# Reshaping an antibody against tubulin-specific chaperone A

The target was tubulin-specific chaperone A from Gamasina mites, possibly a single domain of the protein. The site lay on its helices, where charged side chains surround a few hydrophobic ones.

Target: MSSKPDPRLRTIKIKSGTVNRLAKEVVAYQKESVREEERLAKMKSEGQEENRIKLQEKVILESQMMIPDCRKRLITAWEELEALLSSEKDLEENEDYISARKILDEAQPQLA

Starting antibody Fv: VH: EVQLVESGGGLVQPGKSLKLSCEASGFSISSYEFHWVRQAPGRGLESVAYISEDGSTIKYADAVKGRFTVSRDNAKNLLFLQMNILKSEDTAMYYCARQLPAPVYWGQGTMVTVSS VL: DIQMTQSPSSLPASLGDRVTINCQASQDVGDYLNWYQQKPGKAPKLLIYYISSLADGVPSRFSGSGSGRDSSFTISSLESEDIGSYYCQQSIEELWTFGPGTKLEIK

The two are predicted to dock like this:
Amino acid sequence: MSSKPDPRLRTIKIKSGTVNRLAKEVVAYQKESVREEERLAKMKSEGQEENRIKLQEKVILESQMMIPDCRKRLITAWEELEALLSSEKDLEENEDYISARKILDEAQPQLA
Amino acid sequence: EVQLVESGGGLVQPGKSLKLSCEASGFSISSYEFHWVRQAPGRGLESVAYISEDGSTIKYADAVKGRFTVSRDNAKNLLFLQMNILKSEDTAMYYCARQLPAPVYWGQGTMVTVSS
Amino acid sequence: DIQMTQSPSSLPASLGDRVTINCQASQDVGDYLNWYQQKPGKAPKLLIYYISSLADGVPSRFSGSGSGRDSSFTISSLESEDIGSYYCQQSIEELWTFGPGTKLEIK
């Protein structure tokens, strides 16, 4: 059996890894934003110092700015992988190809 | 603040077992992937294990496959590394790390010394 | 398994020098190439992610450039607190791989 993968399959695997990673990052940043907002609300209810509250607000803003950037990277990566799979349909029975298609489908809700 | 604190290290004889823990505070681990990374004295960093958010995907470095088991208890905010059949080459500082979001958070490490 | 290499392995430099460390990956890791600084006895600290993005709180004298196959880490003007070891790392796969490290020393 082959000891070295087809270069096209290696490219598919790397590009699908990029899509998968970016999709997880978008979700992680979104969840972190919710957690940091909850922390801010708790700090305010506890009457913490104004400068500590403003520092927490800055953390939230910086975290929230990561979401549009990460989503933009995801859209680009998603489109590149989709185009690659469309051009390499002769590989469609290969497990790496099938896995990449699954990753595209699962990542699609995060494009919005 | 967000913290990761490793514990459970120590001096053990070859062939024995240790269980390391990583306790997270300031966030819930349930949404995050975690890694165990080790560093032998005077050496570089070596990835040991990976565990996904719900524990459904687990990966091990070849050097530890069949001997180490990673697990998580999301309700208690704990990660674990069960190390069996320890060898002298397992001597290292062991770190747990949360992958996302940036910056990546690392614990301070716990030292494991395997020596007869 | 993705192999990461670094050069040089040891780098003596003077304060104020421009310092460059190179990293190569055996396979293209896309944008998932990161740089860490490690001080003796401390956990690694993320400096650069996505090849060239500065982590929060990292001084602007640090920078990264290149690609997922060939990347560089640069300190524009070396300061005494920059002594330590530097590692490149791929994070595209579930198991990370680190470069062997570069020990930066003031001569």
């Amino acid at each position: 059996m082959s000891s070295k993968p087809d270069p096209r399959l290696r490219t598919i695997k790397i590009k699908s890894g990029t899509v998968n990673r970016l999709a997880k990052e978008v979700v992680a940043y979104q969840k972190e934003s919710v957690r940091e907002e909850e922390r801010l609300a708790k700090m305010k209810s506890e009457g913490q110092e104004e400068n500590r509250i403003k520092l927490q607000e800055k953390v939230i803003l910086e975290s929230q700015m990561m979401i549009p950037d990460c989503r933009k990277r995801l859209i680009t990566a998603w489109e590149e992988l989709e185009a690659l799979l469309s051009s390499e349909k002769d590989l469609e029975e290969n497990e790496d190809y099938i896995s990449a298609r699954k990753i595209l489908d699962e990542a699609q809700p995060q494009l919005a | 603040e967000v913290q990761l604190v490793e514990s459970g290290g120590g001096l053990v004889q070859p062939g024995k077992s240790l269980k390391l823990s990583c306790e997270a505070s300031g966030f819930s681990i349930s949404s995050y992937e975690f890694h165990w990374v080790r560093q032998a004295p005077g050496r570089g960093l070596e990835s040991v294990a990976y565990i996904s958010e719900d524990g459904s995907t687990i990966k091990y470095a070849d050097a530890v496959k069949g001997r180490f088991t990673v697990s998580r208890d999301n309700a208690k905010n704990l990660l674990f590394l069960q190390m069996n059949i320890l060898k002298s080459e397992d001597t290292a500082m062991y770190y747990c790390a949360r992958q996302l979001p940036a910056p990546v958070y690392w614990g301070q490490g716990t030292m494991v010394t395997v020596s007869s | 398994d993705i192999q990461m290499t670094q050069s040089p392995s040891s780098l003596p430099a003077s304060l104020g020098d421009r310092v460059t460390i190179n990293c190569q990956a055996s396979q293209d890791v896309g944008d998932y190439l990161n740089w860490y600084q490690q001080k003796p006895g401390k956990a690694p600290k993320l400096l650069i992610y996505y090849i060239s993005s500065l982590a929060d709180g990292v001084p602007s004298r640090f920078s990264g450039s290149g690609s997922g196959r060939d990347s560089s880490f640069t300190i524009s003007s070396l300061e005494s607190e920059d002594i330590g070891s530097y590692y490149c790392q791929q994070s595209i796969e579930e198991l990370w791989t680190f470069g062997p490290g570069t020990k930066l020393e003031i001569k």

Residues are numbered sequentially along each chain. All structures and outcomes here were computed rather than measured, and real binding may differ.

## Round 1

Light p.Asp28Ser/p.Tyr32Phe/p.Ser53Gly/p.Asp56Thr left predicted affinity about level, so the starting design remained the baseline. Light Phe32 still lay against target Thr18 and Arg21 but lost the hydrogen bond to Glu25. Light Ser28 gained a backbone hydrogen bond to target Arg10, and light Thr56 removed a negative charge near target Glu62. Gains and losses may have cancelled.

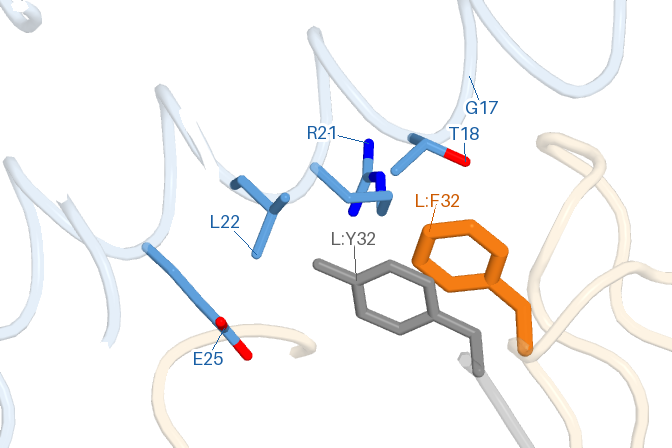
Light p.Tyr32Phe beside target Thr18, Arg21 and Glu25, with the old side chain gray, the new one orange and target residues blue. Here and below, any dashes link polar atoms that lie close in one sampled model; only those that persist from model to model count as bonds in the text.

## Round 2

Heavy p.Glu33Leu with light p.Tyr50Leu was expected to reduce affinity sharply. Heavy Glu33 had formed salt bridges with target Arg21 and Lys24, while light Tyr50 had hydrogen-bonded to target Glu25 and leaned on Arg73. Leucine can make neither polar interaction, though no reliable pose emerged to show which mattered.

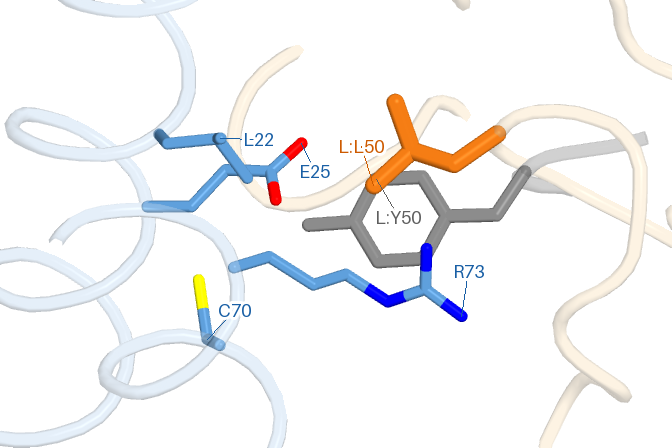
Light p.Tyr50Leu with target Leu22, Glu25 and Arg73.

## Round 3

With heavy p.Phe27Met/p.Tyr32Phe/p.Glu33Leu and light p.Tyr50Glu, the modelled interface deteriorated badly, and the antibody's placement was again uncertain. Heavy Phe32 lacked the hydroxyl that had bonded to target Glu32, and light Glu50 would plausibly have repelled target Glu25.

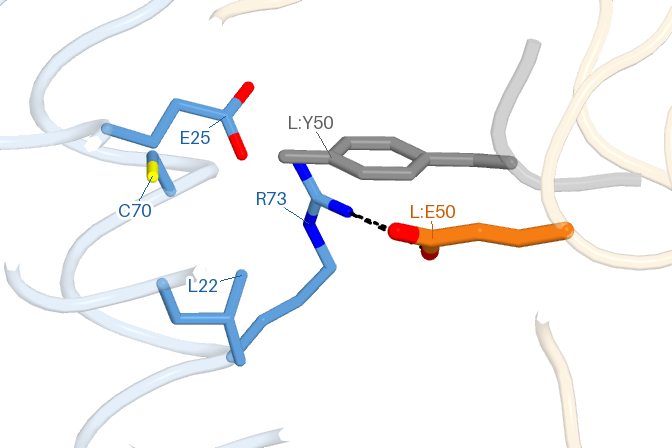
Light p.Tyr50Glu with target Leu22, Glu25 and Arg73.

## Round 4

Heavy p.Pro101Gly with light p.Asp31Glu/p.Tyr32Met/p.Ser91Thr was predicted to stabilize the complex greatly and became the baseline. The longer light Glu31 kept the salt bridge to target Arg73 and also packed against it. Light Met32 covered target Arg21 and Leu22 without bonding to Glu25, while light Thr91 still only grazed Arg21.

In CDR-H3, heavy Gly101 gave up proline's packing against target Tyr29, and heavy Pro103 took it over. Glycine may have let the loop settle, but no edit was tested alone.

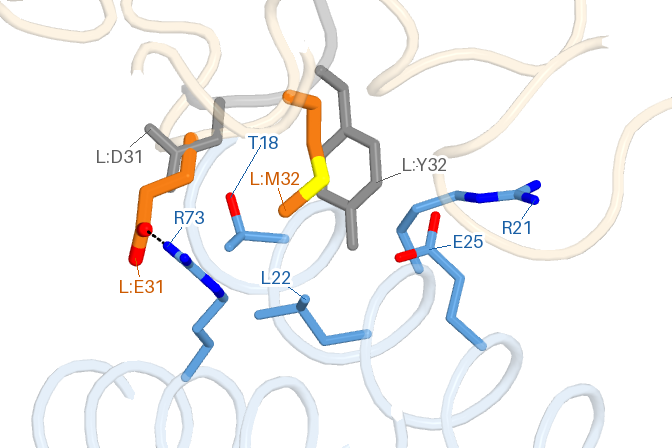
Light p.Asp31Glu/p.Tyr32Met with target Arg21, Leu22 and Arg73.

## Round 5

Heavy p.Glu53Pro with light p.Glu31Gln/p.Tyr49Ile/p.Thr91Val made the modelled interaction much weaker. Heavy Pro53 lost the salt bridge to target Lys24, neutral light Gln31 kept only a hydrogen bond to target Arg73, and light Ile49 no longer reached target Met66. These losses probably added up.

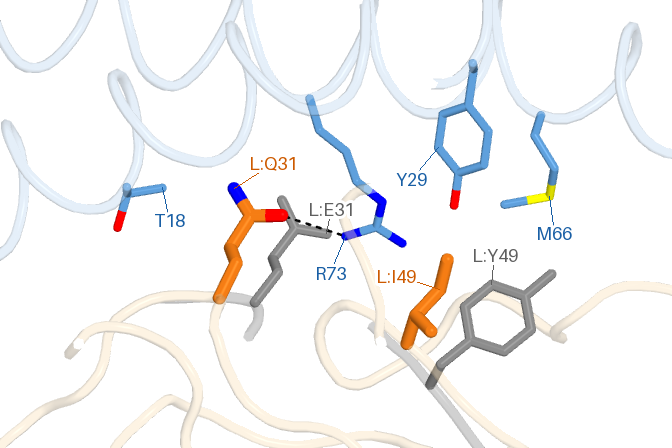
Light p.Glu31Gln/p.Tyr49Ile with target Met66 and Arg73.

## Round 6

A large drop in predicted affinity followed heavy p.Tyr50Glu/p.Gly101Asn with light p.Asp28Ser/p.Tyr50Leu. Light Tyr50 had been hydrogen-bonding to target Glu25 and Tyr29 and touching Leu22 and Arg73; leucine retained only Arg73. Heavy Asn101 picked up target Glu25, but the pose shifted and heavy Pro103 left target Met66.

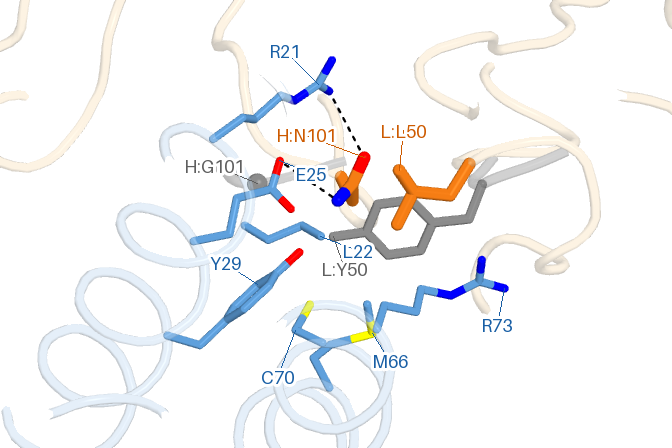
Light p.Tyr50Leu and heavy p.Gly101Asn with target Glu25, Tyr29 and Arg73.

## Round 7

Light p.Ile92Tyr was expected to enhance affinity and was carried forward. In CDR-L3, isoleucine had rested on target Gly17 and Thr18. Tyrosine kept both contacts, packed against Ile14 and hydrogen-bonded to its backbone. Glycine leaves a helix surface exposed, which probably suited a flat ring with a polar tip.

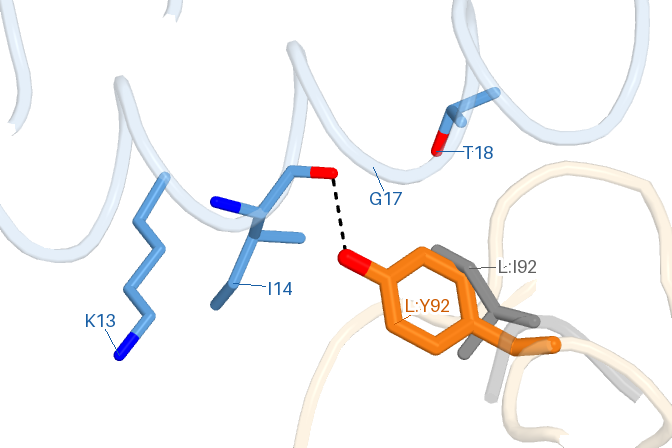
Light p.Ile92Tyr with target Ile14, Gly17 and Thr18.

## Round 8

Light p.Tyr92His left the modelled interaction essentially unchanged, and tyrosine stayed. Histidine lost the packing against target Ile14 but still bonded to its backbone, covered Gly17 and added hydrogen bonds to Thr18. Either hydrogen-bonding ring seemed to serve.

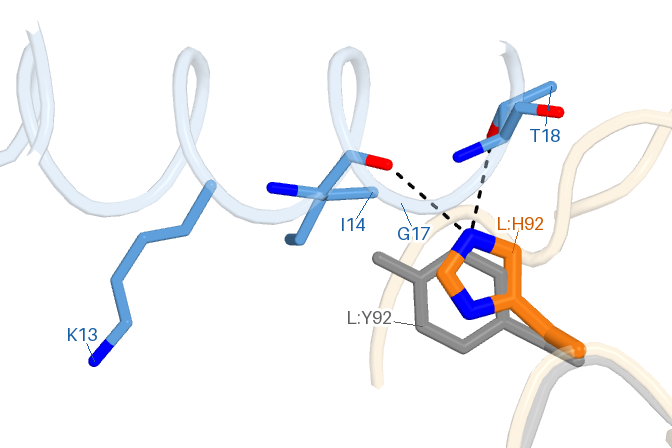
Light p.Tyr92His with target Ile14, Gly17 and Thr18.

## Round 9

Heavy p.Ala102His was predicted to destabilize the complex severely. The backbone of heavy Ala102 had hydrogen-bonded to target Tyr29. Histidine instead lay against target Met66, which heavy Pro103 no longer touched, and light Tyr50 lost its own bond to Tyr29. The ring was probably too bulky for this junction.

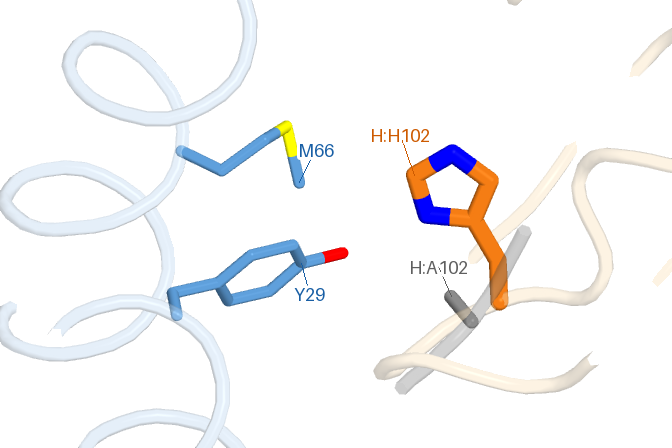
Heavy p.Ala102His with target Tyr29 and Met66.

## Round 10

The modelled interface deteriorated markedly with heavy p.Gly101His and light p.Gly30Thr/p.Met32Tyr/p.Thr91Gln. All four edits added bulk to residues near target Thr18 or Arg21. Crowding was plausible, but without a trustworthy pose it remained a guess.

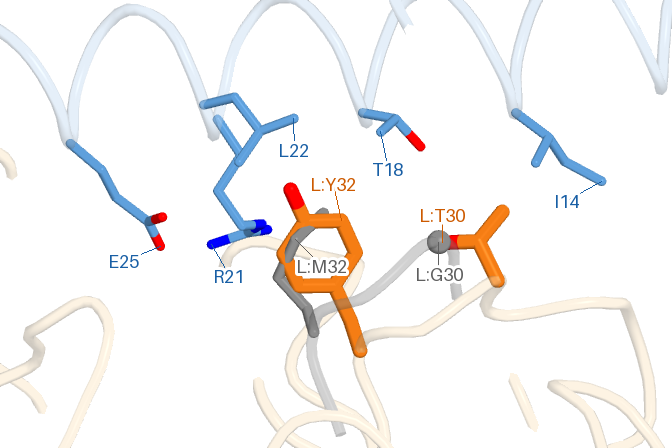
Light p.Gly30Thr/p.Met32Tyr with target Thr18, Arg21 and Leu22.

## Round 11

Heavy p.Glu53Lys/p.Gly101Pro with light p.Glu31Asp/p.Tyr92Ile was expected to reduce affinity drastically, and no dependable pose was found. Three edits undid changes from rounds 4 and 7. The fourth, heavy Lys53, turned the salt-bridge partner of target Lys24 into a like charge that may have repelled it.

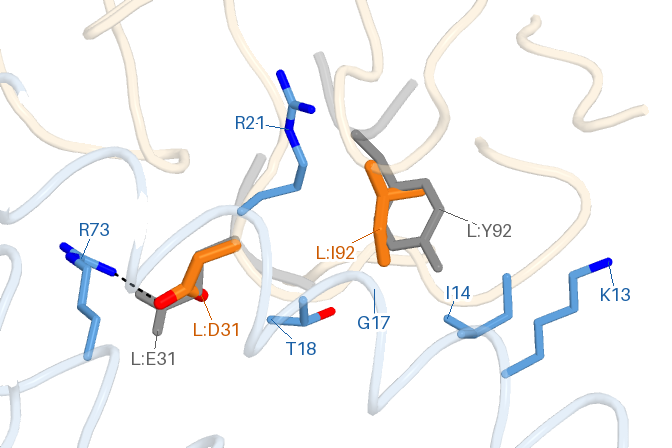
Light p.Glu31Asp/p.Tyr92Ile with target Ile14, Gly17 and Arg73.

## Round 12

After heavy p.Gln99Ile/p.Gly101Asn and light p.Gly30Thr/p.Tyr92Ser, the modelled interaction got far weaker. Light Ser92 was apparently too short to reach target Ile14 and only brushed Gly17. Heavy Asn101 engaged target Tyr29, but heavy Pro103 lost both Tyr29 and Met66. A new hydrogen bond from light Thr30 to target Thr18 did not compensate.

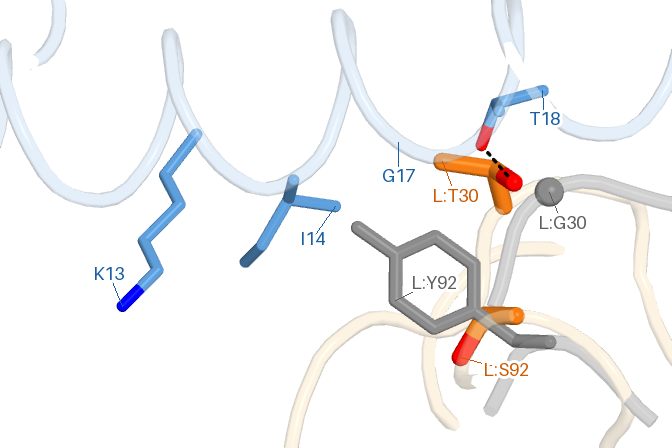
Light p.Gly30Thr/p.Tyr92Ser with target Ile14, Gly17 and Thr18.

## Round 13

Heavy p.Ser31Asp/p.Tyr32Trp/p.Gly101Asn with light p.Tyr50His was predicted to destabilize the complex substantially. Heavy Asp31 gained a salt bridge to target Arg35, but heavy Trp32 packed against target Glu32 without tyrosine's hydrogen bond. The shorter light His50 kept its bond to target Glu25 but not Tyr29, and heavy Pro103 again lost its packing.

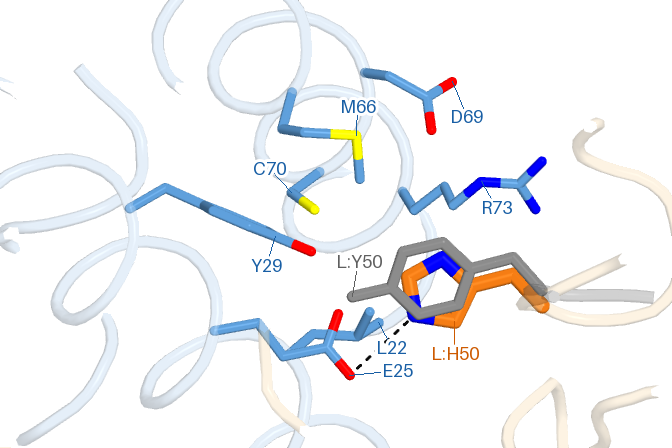
Light p.Tyr50His with target Glu25, Tyr29 and Arg73.

## Round 14

Heavy p.Tyr32Trp/p.Leu100Glu caused a steep fall in expected affinity. Heavy Leu100 had spanned target Ala28, Tyr29 and Glu32; glutamate offered only a hydrogen bond to Tyr29, and its charge probably suited this acidic neighborhood poorly. Heavy Trp32 touched target Ala28 but lost the bond to Glu32, while heavy Ala102 and Pro103 both released target Tyr29.

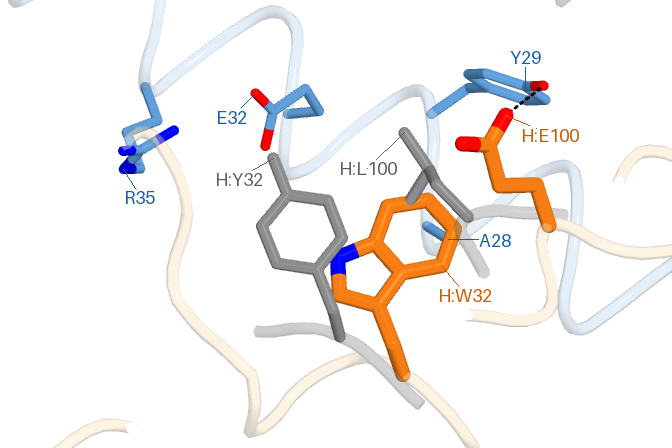
Heavy p.Tyr32Trp/p.Leu100Glu with target Ala28, Tyr29 and Glu32.

## Round 15

With heavy p.Glu33Gln/p.Pro103Leu, the modelled interface improved, giving a new baseline. Heavy Leu103 lost proline's contact with target Tyr29 but stayed against Met66, a natural hydrophobic partner. Heavy Gln33 abandoned the salt bridges to target Arg21 and Lys24, and the backbones of light Thr91 and Tyr92 now bonded to Arg21. Those salt bridges were thus dispensable here, and removing them may have freed the arginine, although neither edit was isolated.

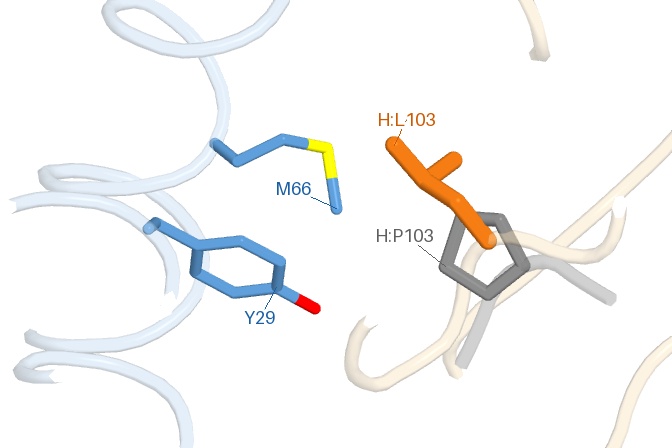
Heavy p.Pro103Leu with target Tyr29 and Met66.

## Round 16

Heavy p.Tyr32Ser with light p.Tyr50Leu greatly weakened the modelled interaction. Heavy Ser32 fell short of target Glu32. Light Leu50 retained target Leu22 and Arg73 but lost the hydrogen bonds to Glu25 and Tyr29 and the contact with Cys70. Hydrophobic packing alone seemed a poor substitute for this tyrosine.

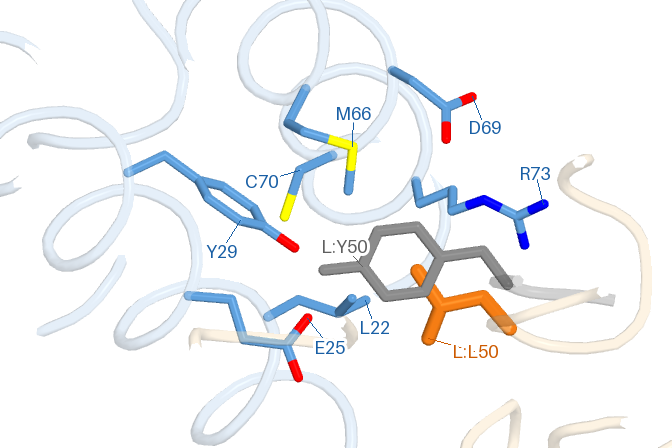
Light p.Tyr50Leu with target Leu22, Glu25, Tyr29 and Cys70.

## Round 17

Heavy p.Tyr32Leu/p.Leu103Thr with light p.Asp56Gly/p.Glu93Asn was expected to reduce affinity considerably. Heavy Leu32 touched target Glu32 but could not hydrogen-bond to it. Heavy Thr103 traded packing on target Met66 for a bond to Tyr29, which heavy Ala102 lost. Removing light Asp56's charge near target Glu62 did not rescue the combination.

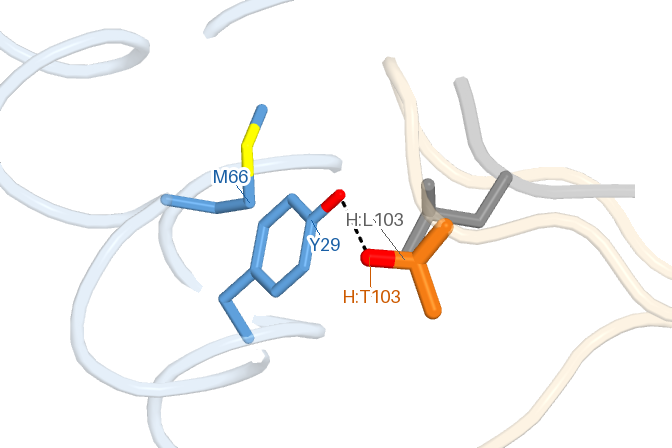
Heavy p.Leu103Thr with target Tyr29 and Met66.

## What the predictions favor

The best design came from round 15 and carried heavy p.Glu33Gln/p.Pro101Gly/p.Pro103Leu with light p.Asp31Glu/p.Tyr32Met/p.Ser91Thr/p.Ile92Tyr. Its modelled interface was confidently placed and far better than the starting one.

Final design: VH: EVQLVESGGGLVQPGKSLKLSCEASGFSISSYQFHWVRQAPGRGLESVAYISEDGSTIKYADAVKGRFTVSRDNAKNLLFLQMNILKSEDTAMYYCARQLGALVYWGQGTMVTVSS VL: DIQMTQSPSSLPASLGDRVTINCQASQDVGEMLNWYQQKPGKAPKLLIYYISSLADGVPSRFSGSGSGRDSSFTISSLESEDIGSYYCQQTYEELWTFGPGTKLEIK

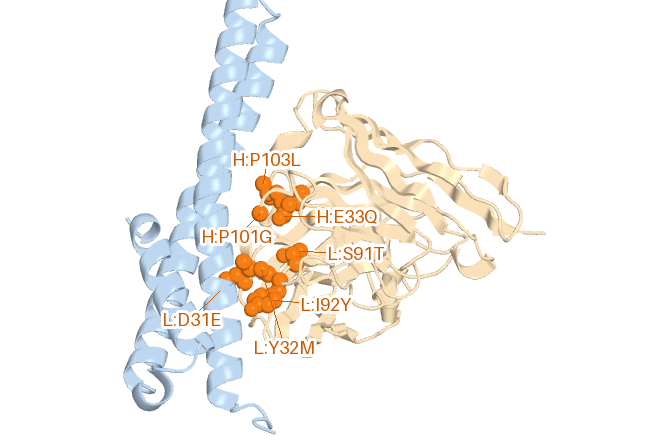
The final complex, with the target pale blue, the antibody pale orange and side chains that differ from the start as orange spheres.

On the light chain, the predictions favored a hydrogen-bonding ring at 92 over target Ile14 and Gly17, and, as part of a group of edits, glutamate at 31 against target Arg73 and methionine at 32 over Arg21 and Leu22. On the heavy chain, they favored small residues at 101 and 102, flanked by leucines at 100 and 103 that covered target Ala28, Tyr29 and Met66. Heavy 33 needed no charge.

Two tyrosines appeared to anchor the interface: light Tyr50, bonded to target Glu25 and Tyr29, and heavy Tyr32, bonded to target Glu32. Every design replacing either fared much worse, though always alongside other edits. The predictions also argued against bulk at heavy 102 and, less directly, against enlarging heavy 101, giving up the acid at heavy 53, or exchanging the hydrophobic packing of CDR-H3 for polar contacts.